# Mutational analysis of a nanobody against a DUF5104 protein

The target was a DUF5104 domain-containing protein from *Butyrivibrio* sp. INlla14, possibly one domain of a longer chain, and the binder was a 116-residue nanobody.

Target sequence: MDYDLYADVVIDQLIEIINARDAQKLSDCFTKEKSEENITKCNAGEILDFIEGEVLDYERVTDRIRKSNGGLFSNQYAIFFVRVYDIKTTQNEYRICYNYCYCNGDPDKEGMVSLGVSTLEDYDKGAVLYYGIPGLYISTCDNANDIEEIKTNYGEKFDNGELVPLEN

Starting nanobody: QVQLVESGGGLVQPRGSLRLSCAASGFTPLIISTSWYRQAPGKEREMVSTITYNSKNINYSDSVKGRFTISRDNAKNTVYLHMNSLKPEDTAVYYCNAKAGSQSPWGQGTQVTVSS

Predicted structure:
């Protein structure tokens, strides 16, 4: 019922991992279920190298987006938190988006589904944050068209305050 | 899978203090919260305290509020229950429970006995 409080637990743990520069722990946050149809995928080390400096603070930009599925008494249900934050480091400002699956009956589907990051500067210049297909993404002005093509082929865009379905 | 091990239980005099520890290991996905429960002989297991991973949400049962303090050390993956002003009524097996994704693992428990 207090899923908003739990969602902030996710960003706080991510910031600890980022500041510790622990690529293995970042990778371990992700679900074991993966997609192979991803043209801009990166790895945990690349995300950590992209985010320079020590994270000092964050601010939630948009509210979460949830999707529940599954039947009562038959199986578990799944809730997906899609959250956007601005994070401020000693070196730069970034916009980060994650999709986190909470309360799935299949442990391999539990955890971080996707994580995308852009500098605020690149975001303001048209970089595209995406979260519809599992994976890690560095979003820049240079790859905006590639990421937009992924969105067109596979998924919904993030809408302020409304549910955005995740494609399986 | 997340595994939990409790420690720190024992025999203590009334008005004494104990610190219980719940150490977590082997986990991915992320831990959302950790709770202490207790069960006295012949009674139902009852919630004692809960803490979120970021320590921003902490709750206590009325029976322990003001006497027990829950805390966590994330560098050690350990949650503590500091128990002060112990009473014979606090005698129970204390269990920790974590919410980690859809998993809700339990530790094996640690006995706390407050002599009457």
């Amino acid at each position: 019922m207090d899923y908003d409080l739990y969602a902030d637990v996710v960003i706080d743990q991510l910031i600890e991992i980022i500041n510790a520069r622990d690529a293995q722990k970042l990778s371990d946050c992700f679900t074991k279920e993966k997609s192979e149809e991803n043209i801009t995928k990166c790895n945990a080390g690349e995300i950590l190298d992209f985010i320079e400096g020590e994270v000092l603070d964050y601010e939630r930009v948009t509210d979460r987006i949830r999707k529940s599925n599954g039947g009562l008494f038959s199986n578990q249900y799944a809730i997906f938190f899609v959250r956007v934050y601005d994070i401020k480091t000693t070196q730069n400002e970034y916009r980060i988006c994650y999709n986190y699956c909470y309360c799935n009956g299949d442990p391999d589907k539990e955890g971080m589904v996707s994580l995308g990051v852009s500098t605020l500067e690149d975001y303001d210049k048209g970089a595209v944050l995406y979260y519809g297909i599992p994976g890690l993404y560095i979003s820049t002005c240079d790859n905006a068209n590639d990421i937009e093509e992924i969105k067109t082929n596979y998924g919904e865009k993030f809408d302020n305050g409304e549910l955005v379905p995740l494609e399986n | 899978q997340v595994q939990l091990v409790e420690s720190g239980g024992g025999l203590v005099q009334p008005r004494g203090s104990l610190r219980l520890s719940c150490a977590a290991s082997g986990f991915t996905p992320l831990i959302i919260s950790t709770s202490w429960y207790r069960q006295a002989p012949g009674k139902e297991r009852e919630m004692v305290s809960t803490i979120t991973y970021n320590s921003k949400n902490i709750n206590y049962s009325d029976s322990v509020k003001g006497r027990f303090t829950i805390s966590r050390d994330n560098a050690k993956n350990t949650v503590y229950l500091h128990m002060n002003s112990l009473k014979p009524e606090d005698t129970a097996v204390y269990y920790c429970n974590a919410k980690a994704g859809s998993q809700s693992p339990w530790g094996q428990g640690t006995q706390v006995t407050v002599s009457s």

The target site comprised a helical stretch (including Y6, V9, D12, Q13 and E16), the helical residues D28 and C29, a strand carrying Y100 and Y102, and a loop around E110. Numbering is sequential along each chain, without an antibody scheme. Nothing was measured experimentally: all structures and binding effects were computational predictions. Each variant was made from, and compared with, the best design so far, termed the reference.

## 1. Y53→R

The Y53→R variant's predicted affinity stayed level with the reference. In CDR2, both side chains lay against target V9 and Q13, and arginine replaced a hydrogen bond to target E16 with a salt bridge. The pose shifted, however, and binder N54 lost target D12, which may have offset any gain.

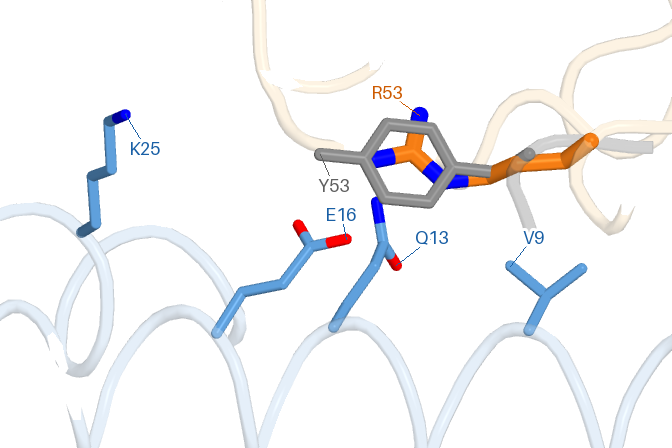
Y53→R near target V9, Q13 and E16, with the old side chain gray, the new one orange and target residues blue. Each close-up shows one of several predicted models, with close polar atoms joined by dashes; the discussion ignores those that don't recur across predictions.

## 2. S102→Q

With S102→Q in CDR3, the nanobody was predicted to bind much like the reference. Glutamine gave up serine's side-chain hydrogen bond to target E110 but reached the backbone of target C103 and G105, apparently an even exchange.

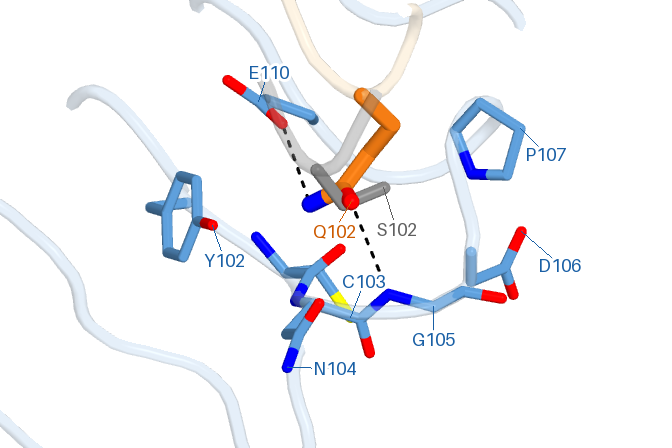
S102→Q beside target C103, N104, G105 and E110.

## 3. S33→Y

The computed effect of S33→Y was improved target engagement. In CDR1, serine had only grazed target Y6, whereas tyrosine packed against it, probably burying surface that the small side chain could not cover. This variant became the reference.

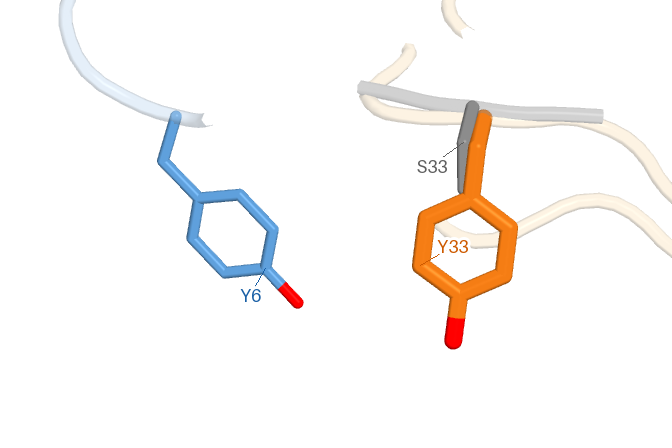
S33→Y next to target Y6.

## 4. L30→K

When L30→K was applied, predicted binding fell sharply. The CDR1 leucine had nestled among target V10, Q13, C29 and Y100, and the variant could not be docked with confidence. Burying a charge in this largely nonpolar patch was probably too costly.

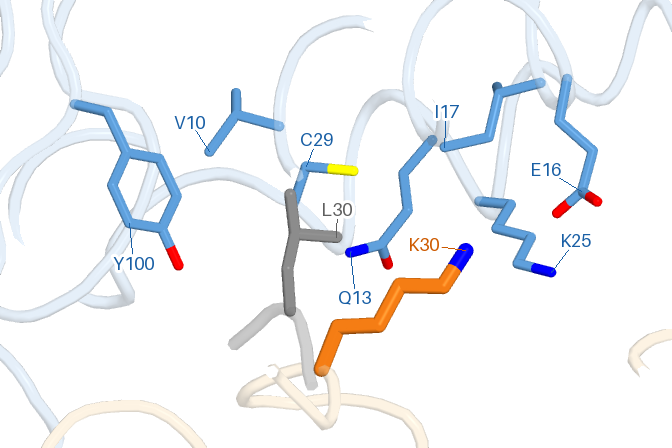
L30→K laid onto the earlier pose, among target V10, Q13, C29 and Y100.

## 5. G101→I

G101→I was modelled as indistinguishable from the reference. The CDR3 glycine had scarcely reached target Y102 and E110, while isoleucine rested on target C29, Y100 and G111. The contacts did not explain why this extra packing brought no benefit.

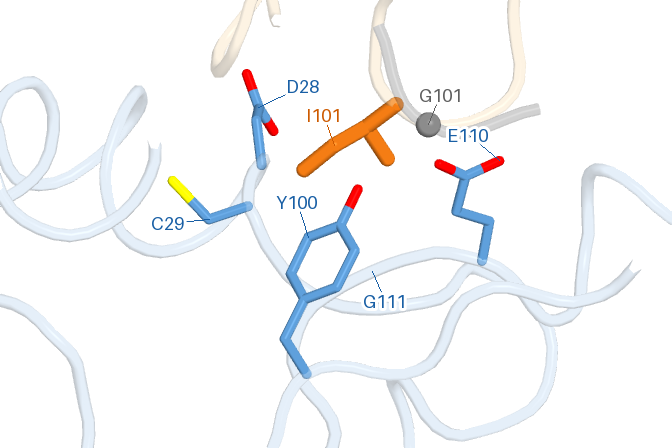
G101→I near target C29, Y100 and G111, with the old binder laid onto the new pose.

## 6. P29→N

The P29→N variant's predicted affinity rose above the reference. Neither CDR1 residue made much contact: proline brushed target E110, and asparagine brushed target D28. Neighbouring binder T28 now packed on D28, suggesting that removing the rigid proline let the loop settle. The mutation was carried forward alongside Y33.

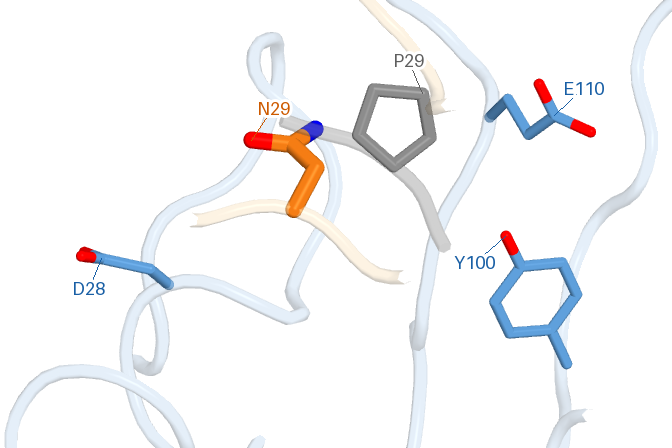
P29→N near target D28, Y100 and E110.

## 7. L30→F and G101→H

With L30→F and G101→H, the nanobody became a much weaker predicted binder. Phenylalanine retained leucine's partners and added target V10. Histidine hydrogen-bonded to target Y100, replacing glycine's backbone bond to target E110. The pose shifted, separating binder Y33 from target Y6 and binder T28 from target D28. The added bulk may have displaced CDR1, but neither mutation could be blamed individually.

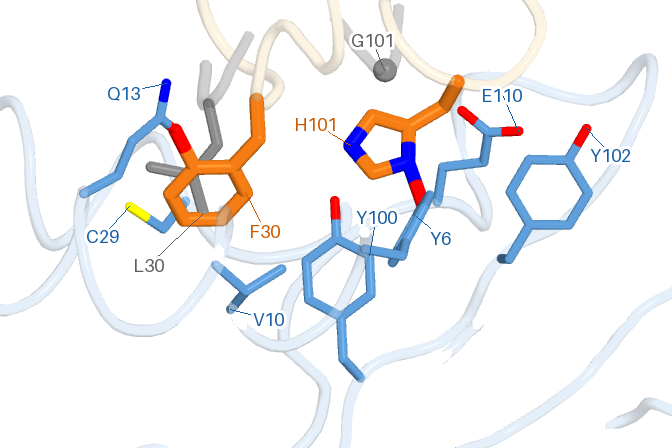
L30→F and G101→H among target V10, Q13, C29, Y100, Y102 and E110.

## 8. Y33→I

Y33→I reduced computed target engagement. Isoleucine still packed on target Y6, but the pose moved, and binder I31 lost its backbone hydrogen bond to target Q13. Since tyrosine outperformed both serine and isoleucine, its long, flat ring probably mattered more than hydrophobicity alone.

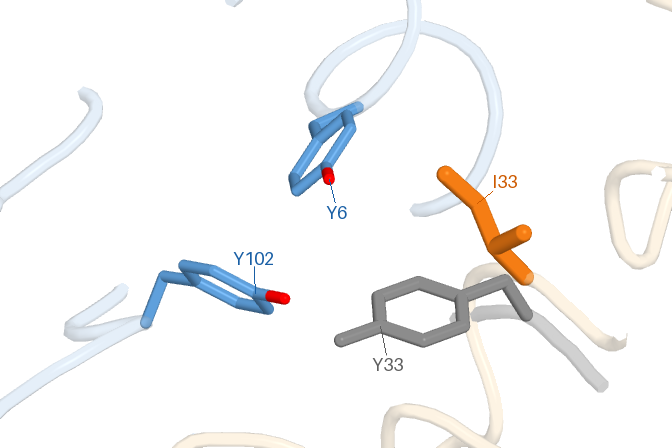
Y33→I beside target Y6 and Y102.

## 9. K99→Y and S102→P

When K99→Y and S102→P were applied to CDR3, predicted binding dropped steeply. Tyrosine packed on target Y6 and Y102 but could not reproduce lysine's salt bridge to target E110. Proline, which lacks an amide hydrogen, lay against E110 and lost the backbone bond that serine made to target P107 in this reference. Either change might have been responsible.

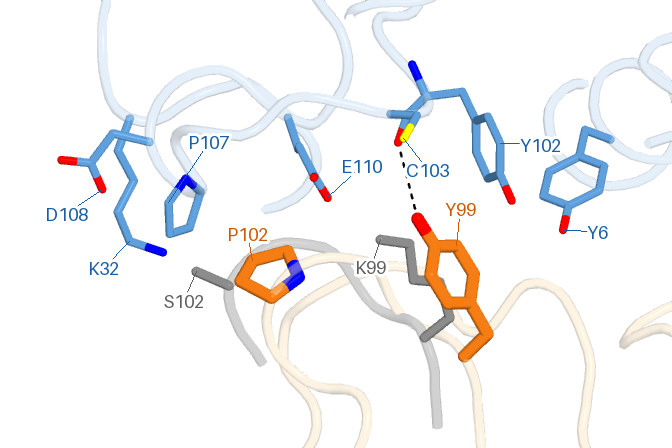
K99→Y and S102→P near target Y6, Y102, P107 and E110.

## 10. I32→L and S102→G

I32→L with S102→G was modelled as tighter than the reference. In CDR1, isoleucine had contacted target Y6 and Y100, whereas leucine lay against Y100 and Y102. Glycine gave up the backbone bond to target P107 and made little contact. New hydrogen bonds joined binder Y33 to target Y102 and the binder G101 backbone to target Y100, and binder K56 regained a salt bridge to target D12. The pair apparently seated the nanobody better, and both mutations entered the reference.

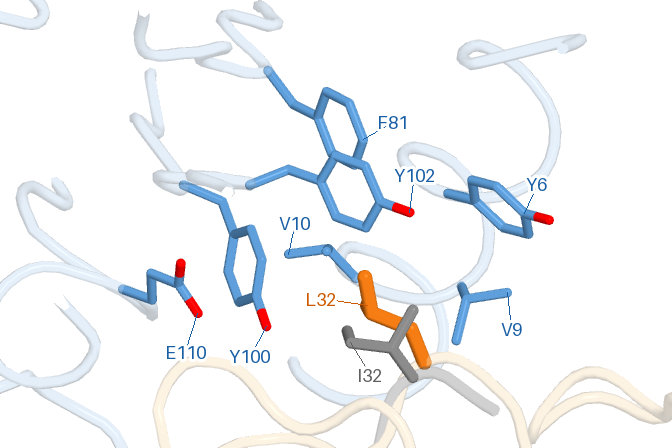
I32→L among target Y6, Y100 and Y102.

## 11. N29→P

The N29→P variant's predicted affinity sank below the reference. In this background, asparagine hydrogen-bonded to the backbone of target E110, which proline's side chain cannot do. Binder T28 also lost target D28, mirroring variant 6 and supporting a role for loop conformation.

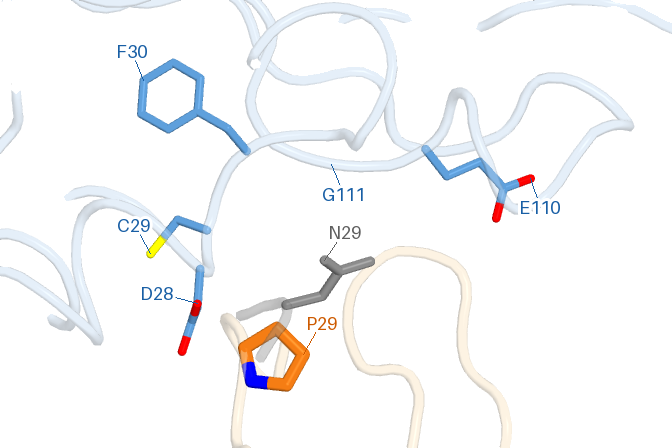
N29→P near target D28, C29 and E110.

## 12. K99→R

With K99→R, the nanobody was expected to bind about as well as the reference, which was retained. Arginine kept the packing on target Y102 and traded the salt bridge to target E110 for a hydrogen bond to the Y102 backbone. That particular salt bridge therefore seemed replaceable.

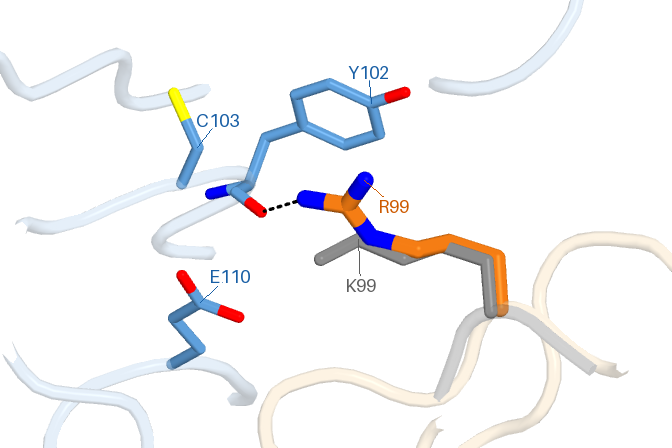
K99→R beside target Y102, C103 and E110.

## 13. L32→I

The computed effect of L32→I was a large loss of engagement. Isoleucine contacted target Y6 and V9 instead of Y100 and Y102, while binder Y33 lost both its packing on Y6 and its hydrogen bond to Y102. Branching next to the backbone may have crowded Y33 out of place. This reversion isolated leucine's value in the G102 background, but left the glycine's contribution unresolved.

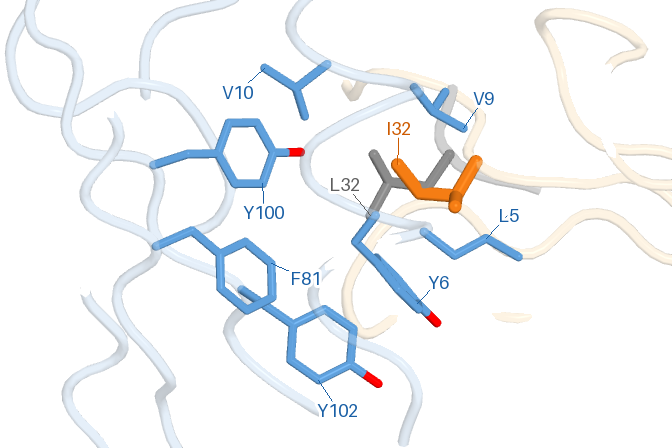
L32→I among target Y6, V9, Y100 and Y102.

## 14. L30→K and Y53→N

When L30→K and Y53→N were applied, predicted binding declined severely. Both original residues had packed on target Q13, and leucine also on C29, but the variant yielded no reliable pose. Lysine alone had done the same in variant 4, so little could be inferred about the asparagine.

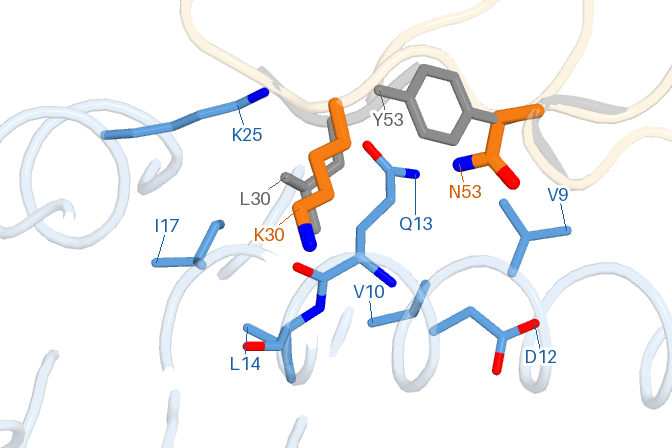
L30→K and Y53→N laid onto the earlier pose, near target V9, V10, D12 and Q13.

## 15. K99→Y

K99→Y alone was modelled as far looser than the reference. Packing on target Y102 persisted, but the salt bridge to target E110 disappeared, as did the hydrogen bonds from binder Y33 and G101 to the target tyrosines. Arginine had been tolerated without that salt bridge, so the loss more likely reflected the missing positive charge or the rigid ring's disturbance of its neighbours.

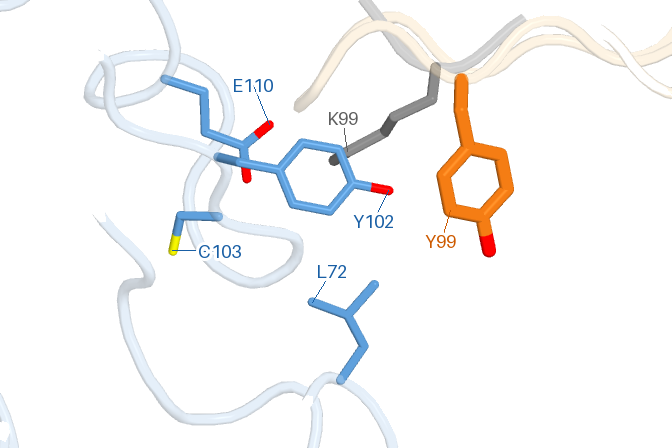
K99→Y beside target Y102, C103 and E110.

## 16. N54→I and G102→N

The predicted affinity of the N54→I, G102→N variant fell far below the reference, and no dependable pose emerged. Isoleucine could not supply the hydrogen bond from CDR2 N54 to target D12, while the new asparagine added bulk where glycine had skimmed target P107 and E110. Serine and glutamine had been accommodated at binder position 102 earlier, making N54→I the likelier cause, although it was not tested alone.

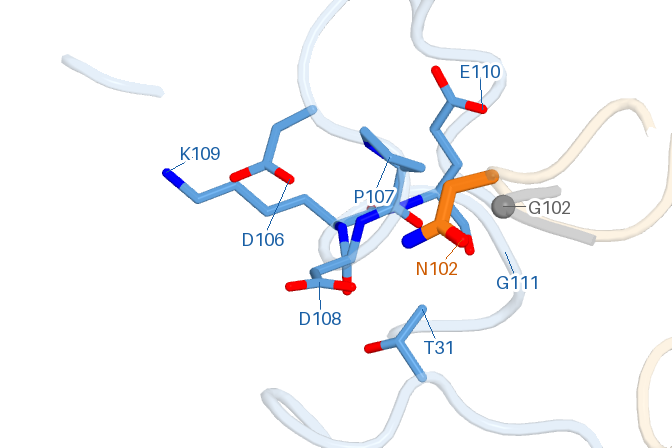
G102→N laid onto the earlier pose, near target P107, D108 and E110.

## Final design and requirements of the site

The best design was variant 10, carrying P29→N, I32→L, S33→Y and S102→G. Its interface was modelled with confidence, and its predicted binding was far better than that of the starting nanobody.

Final sequence: QVQLVESGGGLVQPRGSLRLSCAASGFTNLILYTSWYRQAPGKEREMVSTITYNSKNINYSDSVKGRFTISRDNAKNTVYLHMNSLKPEDTAVYYCNAKAGGQSPWGQGTQVTVSS

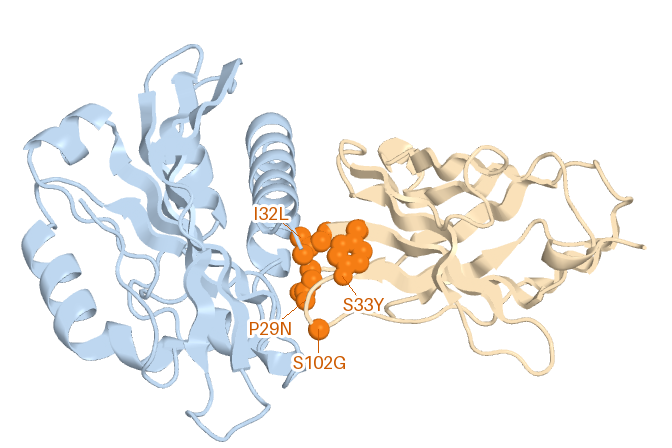
The final complex, with the target pale blue, the nanobody pale orange and side chains differing from the start as orange spheres.

The predictions favored an interface centred on CDR1: leucine at binder position 30 against target Q13 and C29, leucine at 32 against target Y100 and Y102, and tyrosine at 33 packing on target Y6 and hydrogen-bonding to Y102. Asparagine was preferred at 29, near the target E110 backbone. In CDR3, position 99 suited a long, positively charged side chain, either lysine or arginine. In CDR2, N54 and K56 offered polar partners to target D12, although neither was tested in isolation.

Extra contacts from arginine at binder position 53, isoleucine at 101 or glutamine at 102 brought no predicted gain. The models argued against lysine at 30, proline at 29, isoleucine at 32 or 33, and tyrosine at 99. More tentatively, they disfavored enlarging positions 30 and 101 together, or placing a nonpolar side chain at 54 opposite target D12.